# Substitutions in a Minibinder for Bacterial Heat Shock Protein HspQ

Target sequence: MASSNNAKFSIGETVKHRHFDFRGVIYDVDFEFNNSEEWYQSIPKDVRPRKDQPFYHLLAESNDVTYEAYVSEQNLLLDKSKEPVKHPLIEEIFSGKKGSNYFKISN

Starting binder: MKLEKVIEKFKEFLKELAEFDIFIGISGIANIAIALIKAEGLDVKDPEVKKAVVERMSETLESLKYIDKEEAVKLLKKYLDEKIAELQ

The two are predicted to dock like this:
Amino acid sequence: MASSNNAKFSIGETVKHRHFDFRGVIYDVDFEFNNSEEWYQSIPKDVRPRKDQPFYHLLAESNDVTYEAYVSEQNLLLDKSKEPVKHPLIEEIFSGKKGSNYFKISN
Amino acid sequence: MKLEKVIEKFKEFLKELAEFDIFIGISGIANIAIALIKAEGLDVKDPEVKKAVVERMSETLESLKYIDKEEAVKLLKKYLDEKIAELQ
């Protein structure tokens, strides 16, 4: 059995950035880039990600600041730390945590 | 001088995030603004500091293609006021 075009990460998983001191919990997935073209073109060409990959919406923390972030799959790794992410919206979106994974109670 | 440092560090930080393909929402921008204001020893509750930060950071957001200036002013002011009200 072969699987292609699947997102590497799932909603509720904790990820970290390859290069920036940053971690977050995935709360939504775009299977291709779906944000401002103007902003995309503002990314320096030599580091501009391909649009035809998943981009993840993250409840993120970095250096004691929290924010909602949007990052390409190519720049993310699983974060196997069991430390909670301290984003204030986590408790609004997720019901609990098991290890590094957050889960929802179904709608 | 301190305000100019705040604005320059803000611009440098957003440019750094773009180099790592990290887009952040305006609520998070307000968190960054508060952190930078405090780091330079300015009072986040000072109305003159808030006014100047809103104006200057909104100009920066537009120049970096985040959002147009008019919408940035509206949202950044809203989120800064909300987050400052939560401080003791």

All structures and binding effects described here were computed, not measured.

## Candidate 1

Glu19Asp + Phe20Ile + Asn31Met replaced binder residues that contacted, respectively, target Pro44, the target's His17/His19/Phe20 patch, and its Thr66 backbone. Predicted affinity was greatly reduced. No reliable binding mode emerged, so the cause remained unclear.

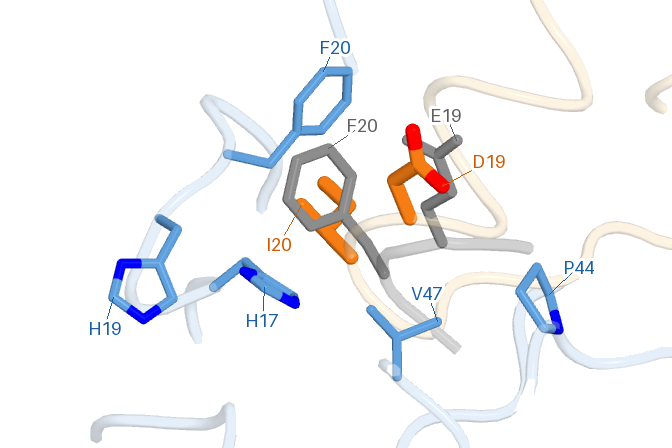
Phe20Ile and Glu19Asp (old side chains gray, new orange) with target His17, His19, Phe20 and Pro44 (blue). Only one of the repeated predictions is pictured each time, with dashes for its possible hydrogen bonds; the description keeps to bonds found in a majority of the models.

## Candidate 2

Glu19Tyr + Phe20Tyr changed the binder residues lying against target Pro44 and the histidine-containing patch. Computed affinity turned out higher, and this became the parent, the basis for further substitutions. Binder Tyr20 kept the old contacts, while Tyr19 reached target Val47 as well as Pro44, possibly burying more nonpolar surface.

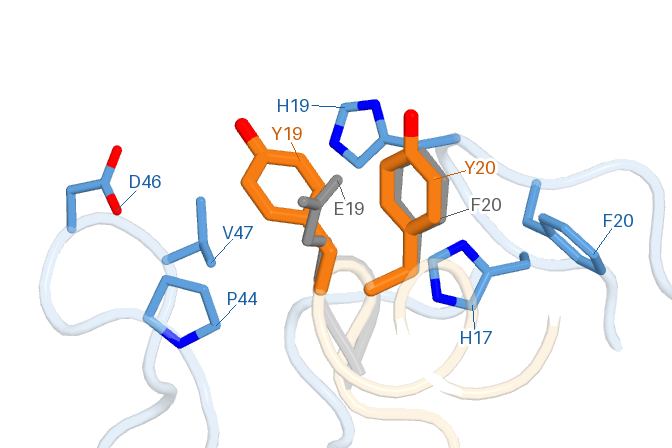
Phe20Tyr and Glu19Tyr with target His17, His19, Phe20, Pro44 and Val47.

## Candidate 3

In Ala18Leu + Tyr20His + Ser27Tyr, the outgoing alanine grazed target Trp39, Ile43 and Pro44, the tyrosine covered the histidine patch, and the serine had no lasting contact. The combination was predicted to reduce affinity. Leucine packed against the alanine's neighbors and target Ser42, and histidine retained the tyrosine's partners, so contacts did not explain the loss.

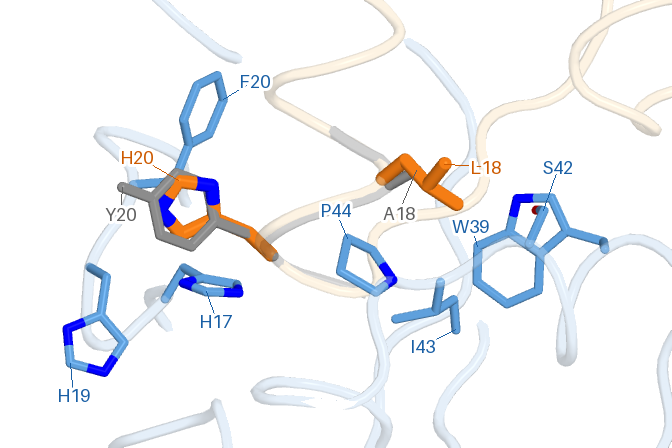
Tyr20His and Ala18Leu with target His17, His19, Trp39 and Ile43.

## Candidate 4

Phe13Tyr + Ala18Lys + Leu64Tyr replaced a ring resting on target Phe20 and two residues that brushed target Trp39. Predicted binding favored the candidate, which became the parent. Binder Lys18 hydrogen-bonded to target Ser42 and packed against Ser42 and Ile43, while binder Ile32 gained contact with target Tyr67. Both tyrosines behaved like their predecessors. Lysine's polar tip and nonpolar stem may have suited the serine and isoleucine, though its contribution was not isolated.

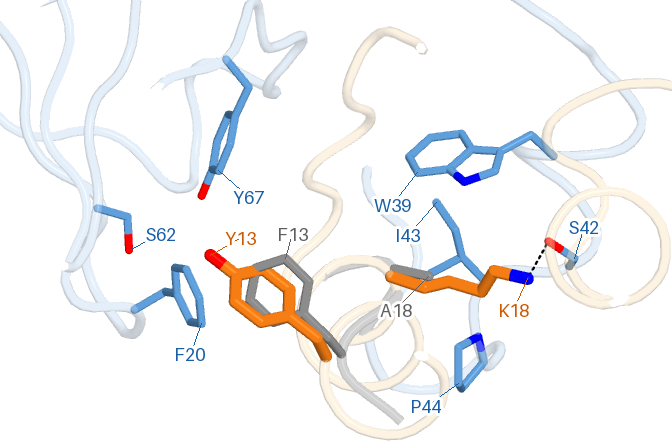
Ala18Lys and Phe13Tyr with target Phe20, Ser42 and Ile43.

## Candidate 5

Ile24Phe + Asn31Asp altered the binder's packing against target Tyr67 and Ala69 and its hydrogen bond to the target's Thr66 backbone. Modelled affinity fell sharply, and no credible complex formed. Phenylalanine may have been too bulky, and charged aspartate cannot donate a hydrogen bond as asparagine can.

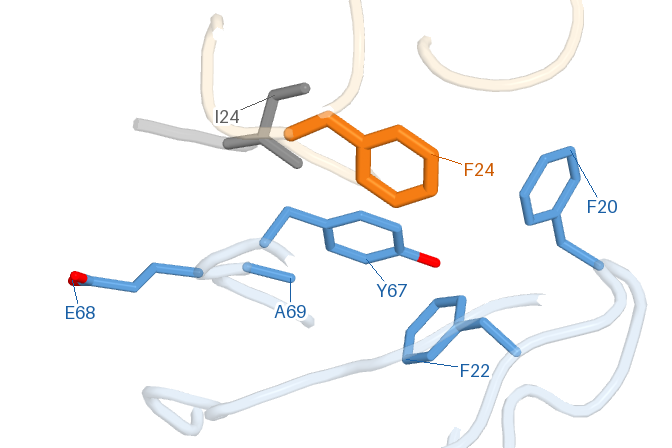
Ile24Phe with target Tyr67, Glu68 and Ala69.

## Candidate 6

Lys18Tyr + Ile24Val + Ile32Thr exchanged the lysine bonded to target Ser42 and both isoleucines touching target Tyr67. Predicted affinity came out far lower. The binder could not be placed reliably, perhaps because the smaller residues covered that tyrosine poorly.

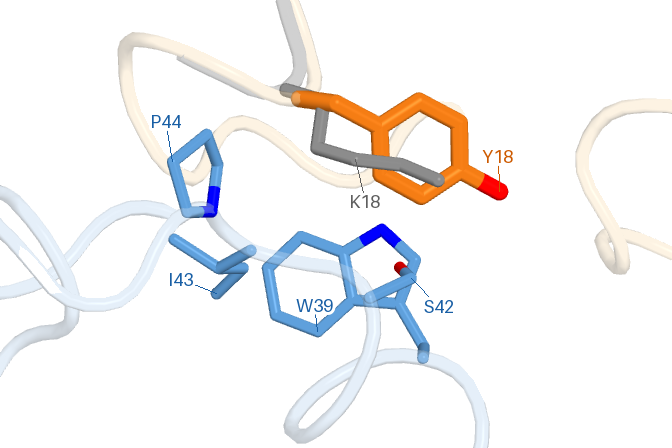
Lys18Tyr with target Trp39, Ser42 and Ile43.

## Candidate 7

Glu16Arg + Asp21Val + Ile32Met removed an aspartate hydrogen-bonded to target Ser72 and Asn75, plus side chains touching target Phe20 and Tyr67. The set was predicted to weaken binding severely. Without a dependable complex, no single substitution could be blamed.

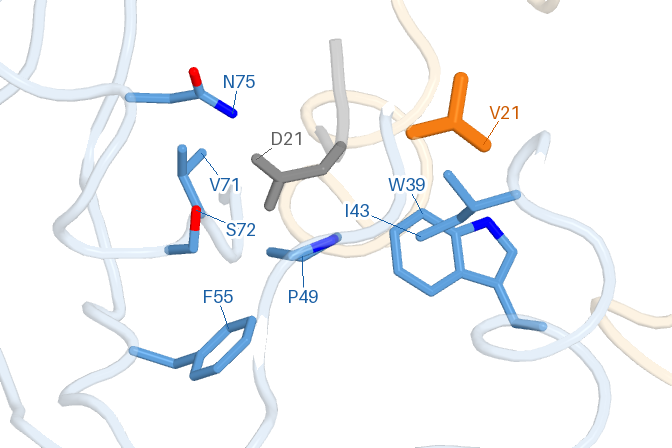
Asp21Val, overlaid on the parent's pose, with target Pro49, Ser72 and Asn75.

## Candidate 8

Lys18Ala + Tyr66Asn replaced the binder's partners for target Ser42 and Trp39. The predicted advantage went to the parent. Alanine now touched target Trp39 and asparagine target Glu38, but the lysine's hydrogen bond was gone. Binder Gly25 also lost its backbone bond to target Glu68, and binder Lys65 its packing on target Glu38 and Ser42, suggesting wider loosening.

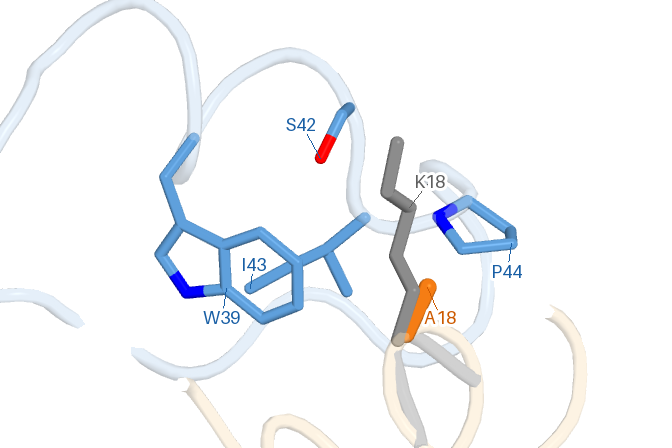
Lys18Ala with target Trp39, Ser42 and Ile43.

## Candidate 9

Lys18Leu + Ile32Gln changed residues contacting target Ser42, Ile43 and Tyr67. Expected affinity dropped steeply. Leucine packed against target Trp39, Ser42 and Ile43 without hydrogen bonding, and glutamine only skimmed target Val65. Binder Phe23 lost packing on target Asn35 and Tyr70. These losses apparently outweighed a new bond from the binder's Tyr20 backbone to target Asn75.

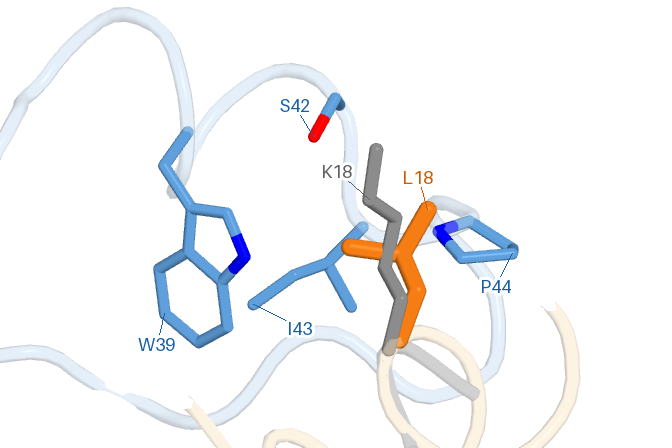
Lys18Leu with target Trp39, Ser42 and Ile43.

## Candidate 10

Tyr19Met + Asp21Pro + Ile32Leu affected contacts with target Val47, Ser72/Asn75 and Tyr67, respectively. Computed affinity proved much lower, with no convincing binding mode. Proline restricts the backbone and may have distorted the binder's loop.

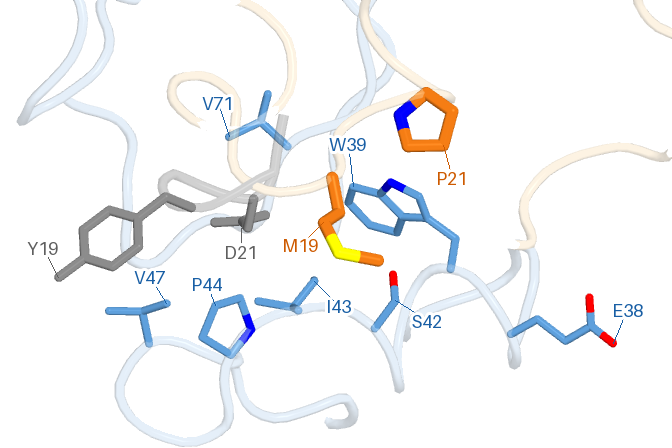
Asp21Pro and Tyr19Met, overlaid on the parent's pose, with target Trp39, Val47 and Val71.

## Candidate 11

Glu16Thr + Tyr19Ile + Ile22Val replaced residues on target Phe20 and Val47, and an isoleucine nestled among target His17, Phe20, Phe22 and Val71. The set was predicted to reduce affinity greatly. Threonine kept its contact, but binder Ile19 scarcely reached target Val47, and binder Val22 retained only target Val71. Binder Tyr13 and Ile32 also disengaged. The shorter valine probably underfilled its site.

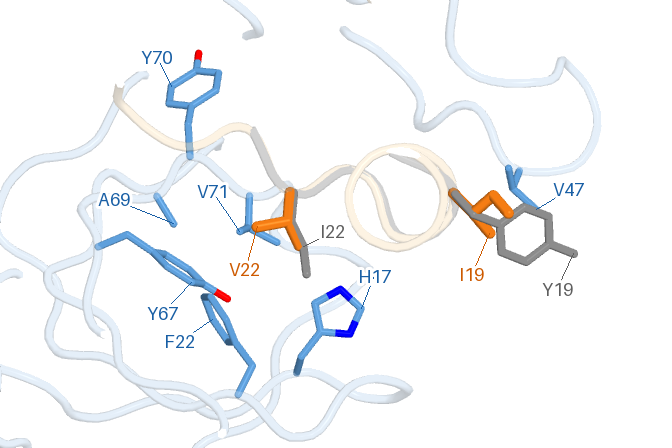
Ile22Val and Tyr19Ile with target His17, Phe22, Val47 and Val71.

## Candidate 12

Asp21Ser + Gly28Thr changed the aspartate bonded to target Ser72 and Asn75 and a glycine grazing target Val65 through Tyr67. Modelled binding strongly favored the parent. Serine bonded instead to the target's Val47 backbone; threonine touched target Tyr67 and bonded to the target's Glu68 backbone. Binder Leu17 gained packing while Tyr13 and Ile32 lost theirs, suggesting an unfavorable shift despite the new bonds.

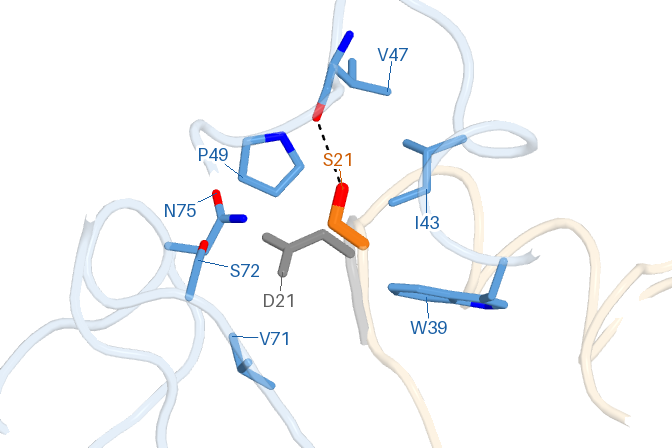
Asp21Ser with target Val47, Pro49, Ser72 and Asn75.

## Candidate 13

Glu16Leu + Phe23Trp + Ile24Tyr altered a contact with target Phe20 and enlarged loop residues lying against target Asn35/Trp39/Tyr70 and Tyr67/Ala69. Predicted affinity was greatly diminished. No trustworthy complex resulted, possibly because larger rings obstructed the loop's backbone pairing with the target strand.

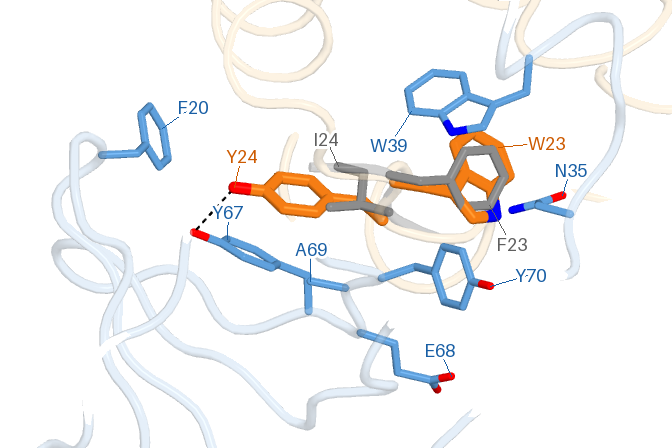
Phe23Trp and Ile24Tyr with target Trp39, Tyr67, Ala69 and Tyr70.

## Candidate 14

Asp21Gly + Ile26Met removed the side chain that touched target Pro49 and bonded to Ser72 and Asn75, and replaced an isoleucine lacking stable target contact. Computed affinity turned out higher, making this the parent. Glycine made only glancing contacts and methionine no steady ones. The binder's Tyr20 backbone gained a bond to target Asn75, although binder Tyr13 and Ile32 lost their packing. Glycine may have allowed a loop shape less accessible to aspartate, valine, proline or serine, but methionine could also have contributed.

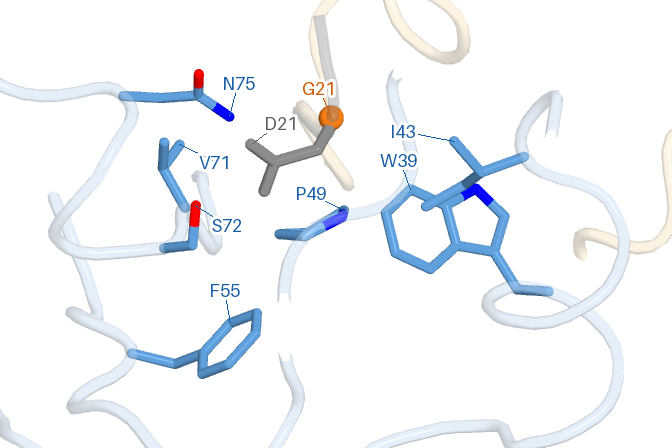
Asp21Gly with target Trp39, Val71, Ser72 and Asn75.

## Candidate 15

Leu17Met + Phe23Tyr + Asn31Gln conservatively replaced residues contacting target Phe20, Asn35/Trp39/Tyr70 and Thr66, respectively. The combination was predicted to lower affinity sharply. Methionine kept its contact, and the bonds to the target's Tyr70 and Thr66 backbones survived. However, tyrosine packed only on target Trp39, glutamine touched target Val65 but missed the Thr66 side chain, and binder Ile24 left target Ala69. The fit along this strand seemed intolerant of extra bulk.

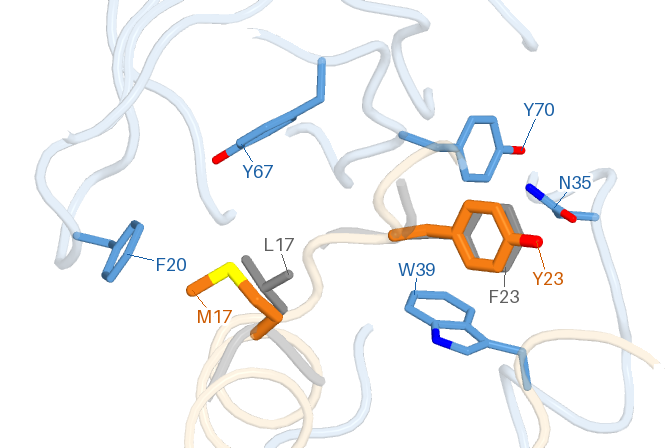
Phe23Tyr and Leu17Met with target Phe20, Asn35, Trp39 and Tyr70.

## Candidate 16

Ile22His + Tyr66Phe changed the isoleucine among target His17, Phe20, Phe22 and Val71, and the ring against target Trp39. The parent held a large advantage in predicted binding. The candidate found no reliable placement, plausibly because polar histidine suited the largely hydrophobic site poorly.

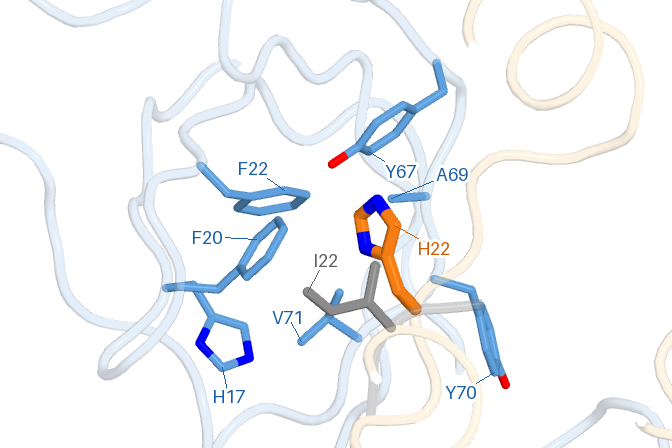
Ile22His, overlaid on the parent's pose, with target His17, Phe20, Phe22 and Val71.

## Candidate 17

Glu16Met + Ile24Tyr + Asn31Met replaced the binder's partners for target Phe20, Tyr67/Ala69 and Thr66. Modelled affinity was much reduced, and the complex was uncertain. Crowding by tyrosine and loss of asparagine's hydrogen bonds were both possible causes.

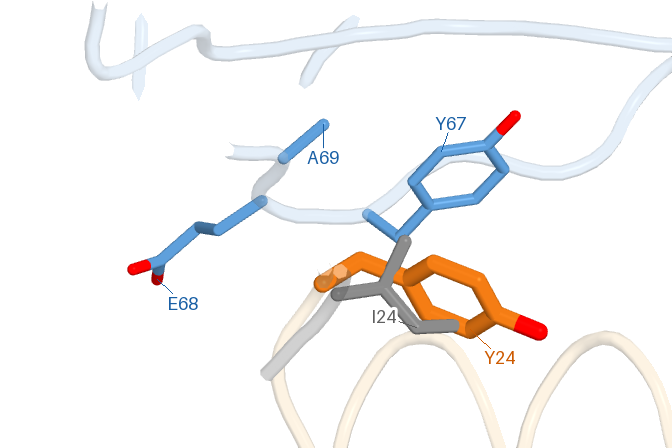
Ile24Tyr with target Tyr67, Glu68 and Ala69.

## The resulting design

Candidate 14 was the best overall, with far better predicted binding than the start and a confidently modelled interface. It carried Phe13Tyr + Ala18Lys + Glu19Tyr + Phe20Tyr + Asp21Gly + Ile26Met + Leu64Tyr.

Final binder: MKLEKVIEKFKEYLKELKYYGIFIGMSGIANIAIALIKAEGLDVKDPEVKKAVVERMSETLESYKYIDKEEAVKLLKKYLDEKIAELQ

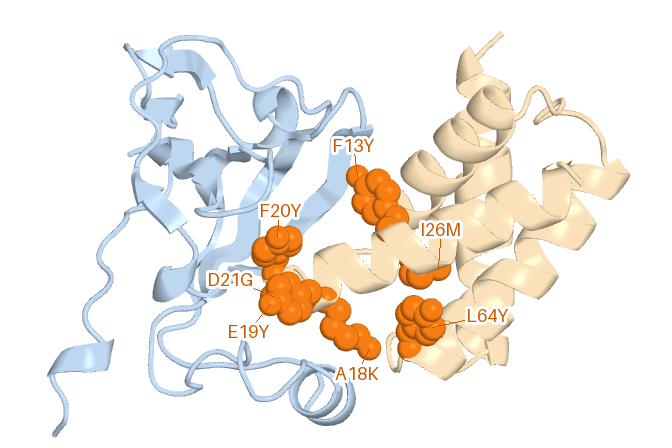
The final complex, with target pale blue, binder pale orange and substituted side chains as orange spheres.

## What HspQ wants from a binder

The predictions favored a binder loop whose Phe23 and Gly25 backbones paired with target Tyr70 and Glu68. Hydrophobic side chains supported it: binder Ile22 against target Phe20, Phe22 and Val71, binder Phe23 against target Trp39 and Tyr70, and binder Ile24 against target Tyr67 and Ala69. The amide of binder Asn31 bonded to target Thr66.

Nearby, the favored binder had lysine at 18 for target Ser42, aromatic rings at 19 and 20 for target Val47 and the histidine patch, and glycine at 21. Binder Glu16 and Leu17 covered target Phe20, binder Lys65 formed a salt bridge with target Glu38, and binder Tyr66 rested on target Trp39.

The predictions disfavored designs that resized binder residues 22 to 24, replaced Asn31 or Ile32, or placed valine, proline or serine at 21. Because substitutions always came in groups, each single-position preference remained an inference.